Client: The target is the ComN-like post-transcriptional regulator from Lottiidibacillus patelloidae.

Target sequence: MIKGGYMLEQNMAVWKERALPVITSKLEELHMLGYERATVDEIWKVVLKKRKKKTEEPLMHDLINDILRVTPTDYMNWLTTEAITNDDWMSTFEDFKKEN

Starting minibinder: SKDIKEALELAKELEEKIDEGAEVSEIAVAFKKLYKQIIENLLGKFKTPSSKEIHLAKLIEIKKYIKEYKKNKDAKKLLEKAREFASAIREEFQ

Folding the sequences together gives this model.
């Protein structure tokens, strides 16, 4: 019995590679809209974040559709969250003070 | 505005501490003050979505170098990127 698309960590790396032309096309779209710092890895992380709540294993066409649906708002929301969410690294600054 | 003036002062302080070779712990405190001012009061004040992207991307990059400093105790990249961020903030809000 063949399961549909299948997400192990190895498969995600393979799927990222296979989807790279579509990720690159989305990247070029964001760059043309003025978001010049966007990267392949960031778009992929946006896609993975949006899929975290889905329980079904994706098919390749599901991942391609998710990439195509990434908007500038999705990217900027991810970027903002990444910049402000990380109390652990601010706590690490307090540890610098202690060690010195 | 008061919030912008405070960010400019905090950015200048951060640059000065880095330039004078202050201890990493003092630079971290100065950076934390600037970071909190930006995140809490100025996210809606960037001139363009593109400039907001640039500053947020720099913050995320600094997080990376904080983790690397924790591992290898080499602050060179961290201080360089913190200095660049302070300068970019001053340029944004001048």
């Amino acid at each position: 019995m063949i399961k549909g698309g299948y997400m192990l960590e190895q498969n995600m790396a393979v799927w990222k590679e296979r989807a790279l032309p579509v990720i690159t096309s989305k990247l070029e779209e964001l760059h043309m809209l003025g978001y010049e710092r966007a990267t392949v890895d960031e778009i992929w992380k946006v896609v993975l974040k949006k899929r975290k709540k889905k329980t079904e294993e994706p098919l390749m066409h599901d991942l391609i559709n998710d990439i195509l649906r990434v908007t500038p708002t999705d990217y900027m929301n991810w970027l903002t969250t990444e910049a402000i969410t990380n109390d652990d690294w601010m706590s690490t600054f307090e540890d610098f003070k202690k060690e010195n | 505005s008061k919030d912008i003036k405070e960010a400019l002062e905090l950015a200048k302080e951060l640059e000065e501490k880095i330039d004078e070779g202050a201890e990493v712990s003092e630079i971290a405190v100065a950076f934390k003050k600037l970071y909190k001012q930006i995140i809490e009061n100025l996210l809606g004040k960037f001139k363009t979505p593109s400039s907001k992207e640039i500053h947020l991307a720099k913050l995320i990059e600094i997080k990376k170098y904080i983790k690397e400093y924790k591992k290898n105790k080499d602050a060179k990249k961290l201080l360089e990127k913190a200095r660049e961020f302070a300068s970019a903030i001053r340029e944004e809000f001048q």

Consultant: All structures and binding effects discussed here are computed, not measured.

Client: What does the binder edit E53K do?

Consultant: It ranks far worse than the starting design, which remains the current lead. E53, on binder helix 3, lies against target Y35, R37, Y75, M76 and L79, hydrogen bonding to Y75 and the backbone of E36, R37 and A38. The mutant cannot be placed reliably on the target. Glutamate accepts hydrogen bonds, which lysine's charged tip cannot, and a positive charge probably sits poorly beside target R37.

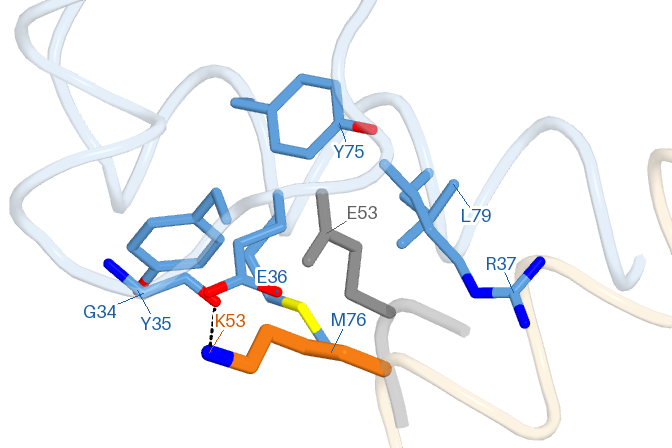
Binder edit E53K, with the old side chain gray, the new one orange and target residues, including R37 and Y75, blue. Only one of the repeated predictions is pictured each time, with dashes for its possible hydrogen bonds; only those that persist from model to model count as bonds in the text.

Client: What about E53V/E61Y?

Consultant: This mutant scores far below the current lead. Valine cannot make E53's side-chain hydrogen bonds, while binder E61, also on helix 3, only grazes target R37 before the edit. No dependable binding arrangement emerges. Losing E53 is the likelier cause, though the edits are not separated.

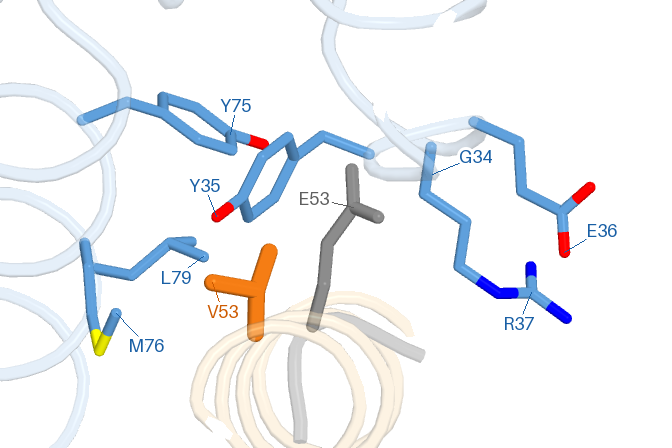
The E53V edit with target Y35, R37, Y75 and L79.

Client: And S50E/E53R?

Consultant: The calculation strongly disfavors it. In the current lead, S50 only brushes target G34; the mutant's contacts are too uncertain to describe. Arginine, like lysine, reverses the charge at binder position 53 and presumably disrupts its hydrogen bonds, although S50E may contribute.

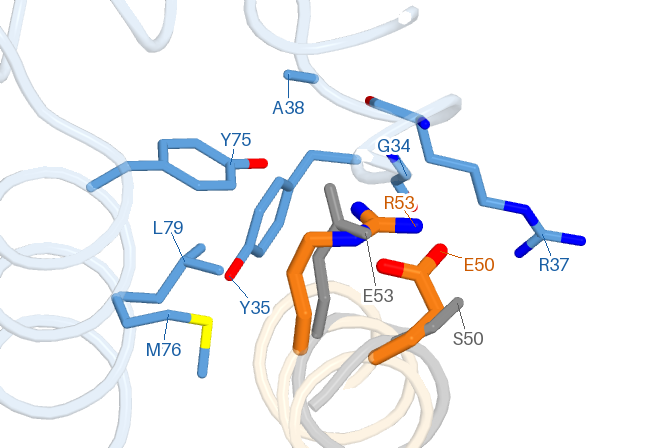
The S50E/E53R edits with target G34, Y35, R37 and Y75.

Client: How does K70Q fare?

Consultant: It ranks about the same and is not kept. On helix 3, glutamine preserves lysine's contact with target T92 and adds a hydrogen bond to it, while binder K73 loses its salt bridge to target E99. These changes may cancel, or both may matter little.

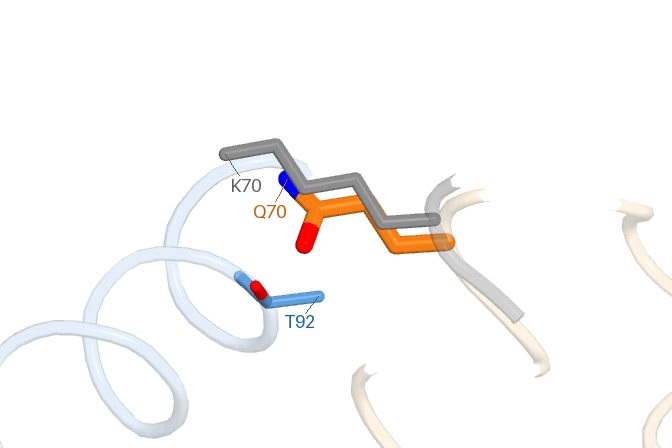
The K70Q edit with target T92.

Client: What happens with K67N?

Consultant: Predicted binding is essentially unchanged, so the current lead stays. Neither lysine nor asparagine at this helix 3 position touches the target consistently. Binder K73 again loses its bridge to target E99, suggesting that this pairing contributes little.

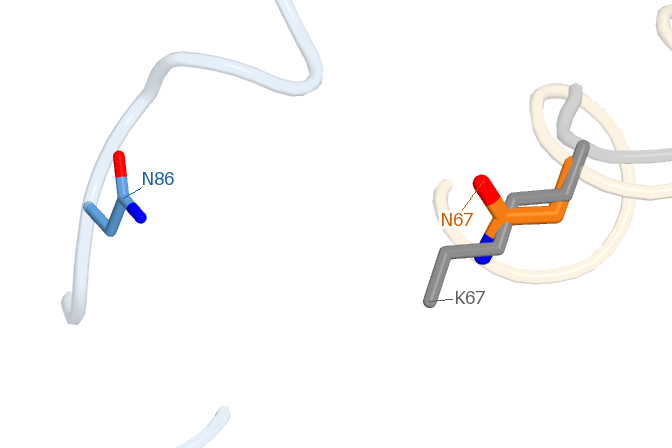
The K67N edit with target N86.

Client: And E53P?

Consultant: It underperforms in silico by a wide margin. Proline removes the carboxylate that bonds to target Y75 and the loop around R37, and the model finds no trustworthy placement. Proline can also distort a helix, so both effects may be involved.

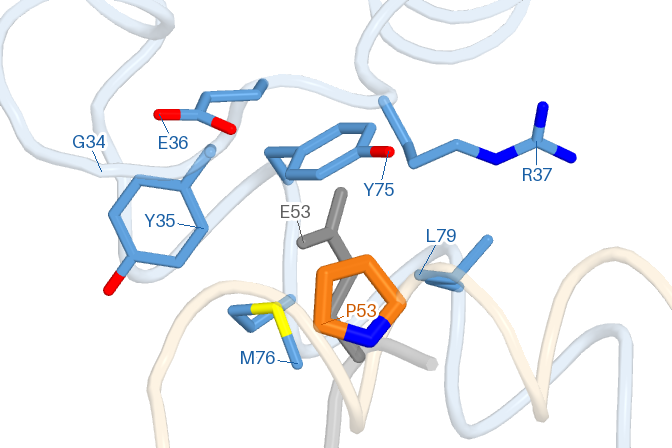
The E53P edit with target Y35, R37 and Y75.

Client: What does L56M do?

Consultant: It scores about level with the current lead and is not adopted. Both side chains reach from helix 3 to target L79, T80 and A83, a patch that seems to accept either hydrophobic shape. Binder L43 gains contact with target I84, and binder K52 with target T80, while binder K73's salt bridge disappears.

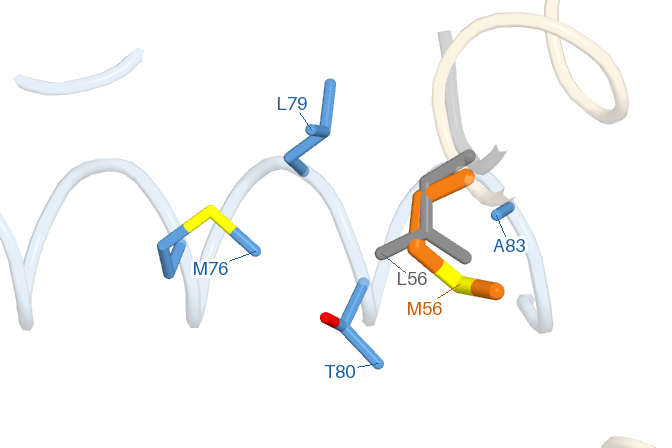
The L56M edit with target M76, L79, T80 and A83.

Client: How about L59E?

Consultant: Predicted binding is weaker, so leucine stays. Either residue only skims target A83 from helix 3, so the contacts do not explain the drop. A charge may be costly in this fairly nonpolar neighborhood.

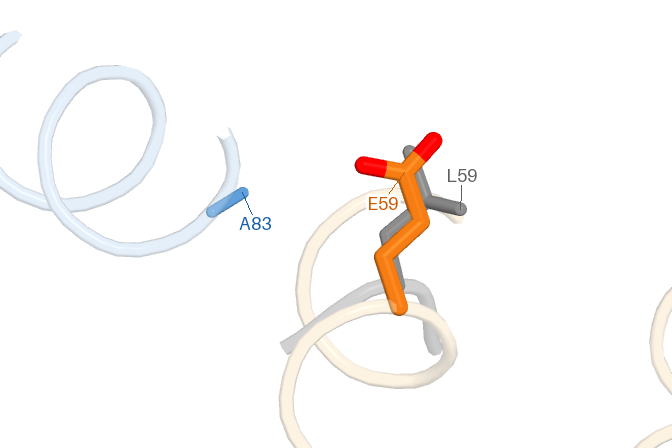
The L59E edit with target A83.

Client: And Y69I?

Consultant: This mutant ranks better and becomes the current lead. Isoleucine on helix 3 rests against target F96, as tyrosine does, and binder L78 on helix 4 gains contact with target F93. The smaller hydrophobic side chain may let the binder settle more snugly around these aromatic rings.

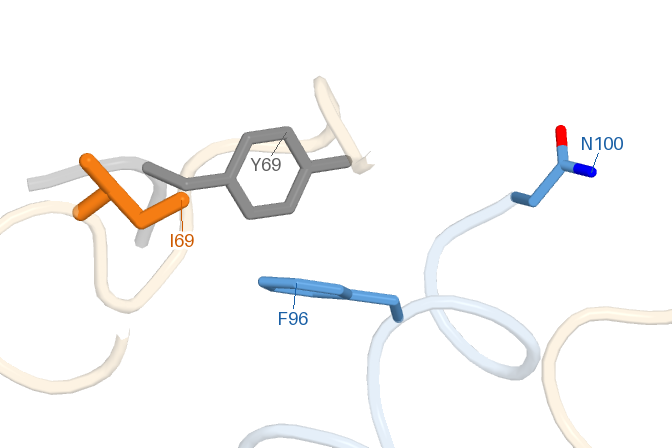
The Y69I edit with target F96 and N100.

Client: What comes of Y35L/E53M?

Consultant: It scores below the current lead and is dropped. At binder position 35, on helix 2, leucine still touches target W89 but loses tyrosine's hydrogen bond to the backbone of target A83. Binder M53 lies against the same target residues as glutamate, without its hydrogen bonds. Filling the space appears insufficient, though either edit could be responsible.

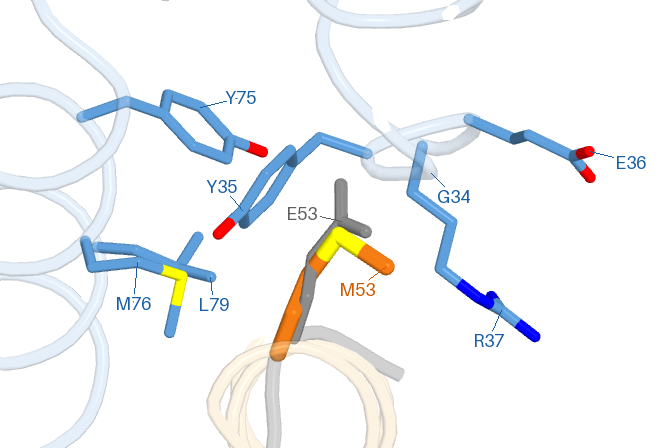
The E53M edit with target Y35, R37, Y75 and M76.

Client: And K32F/E53M?

Consultant: Predicted binding is far weaker. In the current lead, K32 on helix 2 leans on target M90, but the mutant has no reliable placement. A bulky ring there might compound the loss of E53's hydrogen bonds, although no mutant isolates K32F.

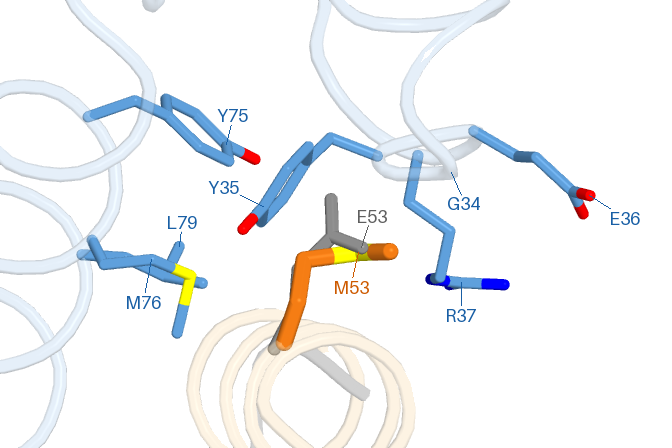
The E53M edit with target E36, R37, Y75 and L79.

Client: Where does F31L/E53F land?

Consultant: It ranks far worse. Binder F31, on helix 2, spans target W89, M90 and F93, whereas leucine reaches only W89. Binder F53 occupies glutamate's site without its hydrogen bonds. Nearby, binder P49 loses contact with target Y35, and binder S50 loses the hydrogen bond it makes to the target's G34 backbone in the current lead. Both the aromatic patch and the loop site seem to suffer, in unknown proportion.

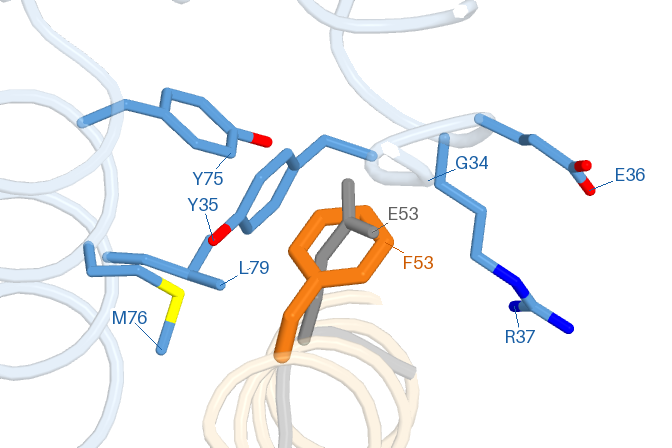
The E53F edit with target G34, Y35, R37 and Y75.

Client: What about A28I?

Consultant: The calculation has no real preference, and alanine stays. Binder A28 on helix 2 touches target F93 and E94, yet the larger isoleucine makes no lasting target contact. Binder K32 and K67 pick up target F93 and W89 respectively, while binder I66 and L78 let go of target T92 and F93. The interface seems to rearrange without net benefit.

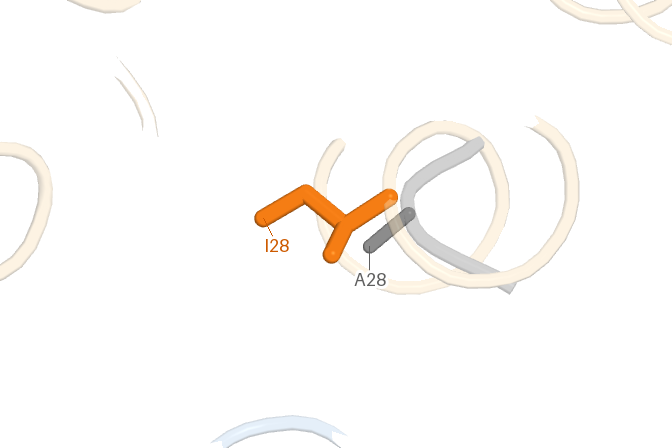
The A28I edit, with the old binder laid onto the new pose and no target residue close enough to draw.

Client: How does S50T/A57S do?

Consultant: It outperforms the current lead in silico, and both helix 3 edits are carried forward. Threonine trades serine's hydrogen bond to the target's G34 backbone for close contact with target G34 and Y35. Binder S57 touches target R37, as alanine does, and binder I54 now joins it. A closer fit along this target loop is plausible, but neither edit can be credited alone.

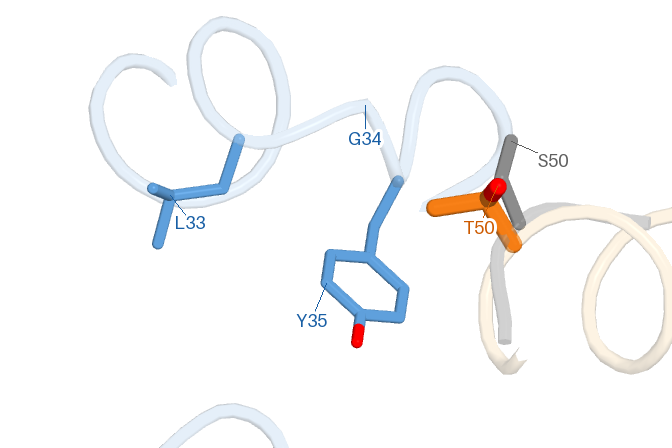
The S50T edit with target L33, G34 and Y35.

Client: And I60V?

Consultant: The calculation favors it, making it the current lead. Valine on helix 3 keeps isoleucine's contacts with target L79, E82 and A83, and binder S57 gains a hydrogen bond to target R37. Trimming the side chain may let the helix shift enough for that bond to form.

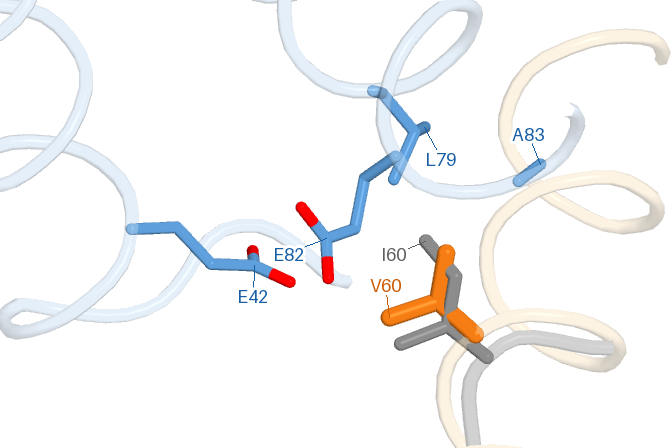
The I60V edit with target E42, L79, E82 and A83.

Client: What does K73Q do?

Consultant: It ranks about the same and is not kept. From a binder loop, lysine now only brushes target F96 and K97, and glutamine makes similarly faint contact with target D95, F96 and E99. The position appears peripheral.

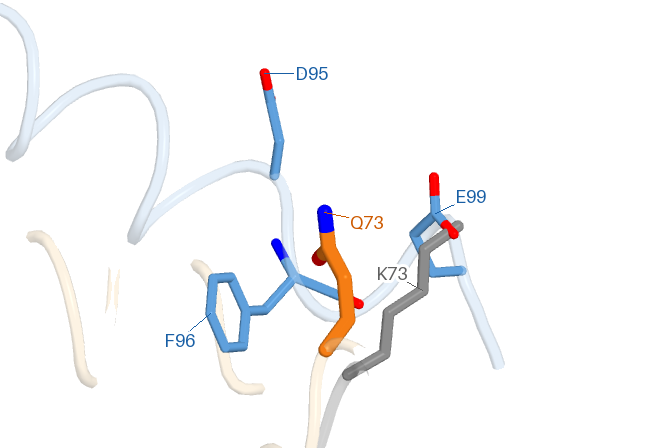
The K73Q edit with target D95, F96 and E99.

Client: Which design ranks best overall?

Consultant: The one carrying S50T/A57S/I60V/Y69I. It ranks far better than the start, and its interface is predicted with confidence.

Final sequence: SKDIKEALELAKELEEKIDEGAEVSEIAVAFKKLYKQIIENLLGKFKTPTSKEIHLSKLVEIKKYIKEIKKNKDAKKLLEKAREFASAIREEFQ

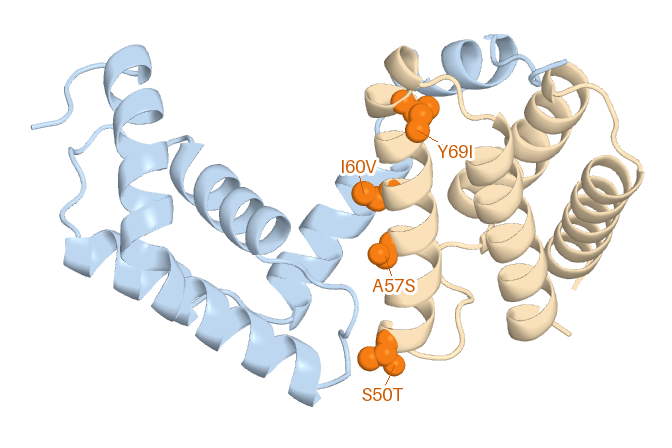
The whole final complex, with the target pale blue, the binder pale orange and side chains that differ from the start as orange spheres.

Client: So what does this target want from a binder?

Consultant: Above all, the predictions favor glutamate at binder position 53, hydrogen bonding to target Y75 and the loop backbone at R37 and A38. Every mutant replacing it ranks worse, though only lysine and proline appear as single edits. Around it, they favor the small polar pair T50 and S57 against the same target loop, and in the final model binder E61 forms a salt bridge with target R37.

Along the target helix bearing L79 and A83, they favor moderate hydrophobic side chains: leucine or methionine at binder position 56, and valine over isoleucine at 60. Target W89, F93 and F96 form an aromatic surface covered by nonpolar binder residues including V24, F31, I66 and L78, with isoleucine preferred to tyrosine nearby at 69. Binder Y35 and K63 add hydrogen bonds to the target backbone, and binder K63 and K67 pair with target D87.

The predictions argue against positive or nonpolar residues at binder position 53, glutamate at 59 and, less certainly, smaller residues at 31 or 35. The polar swaps at binder positions 67, 70 and 73 leave predicted binding about where it is.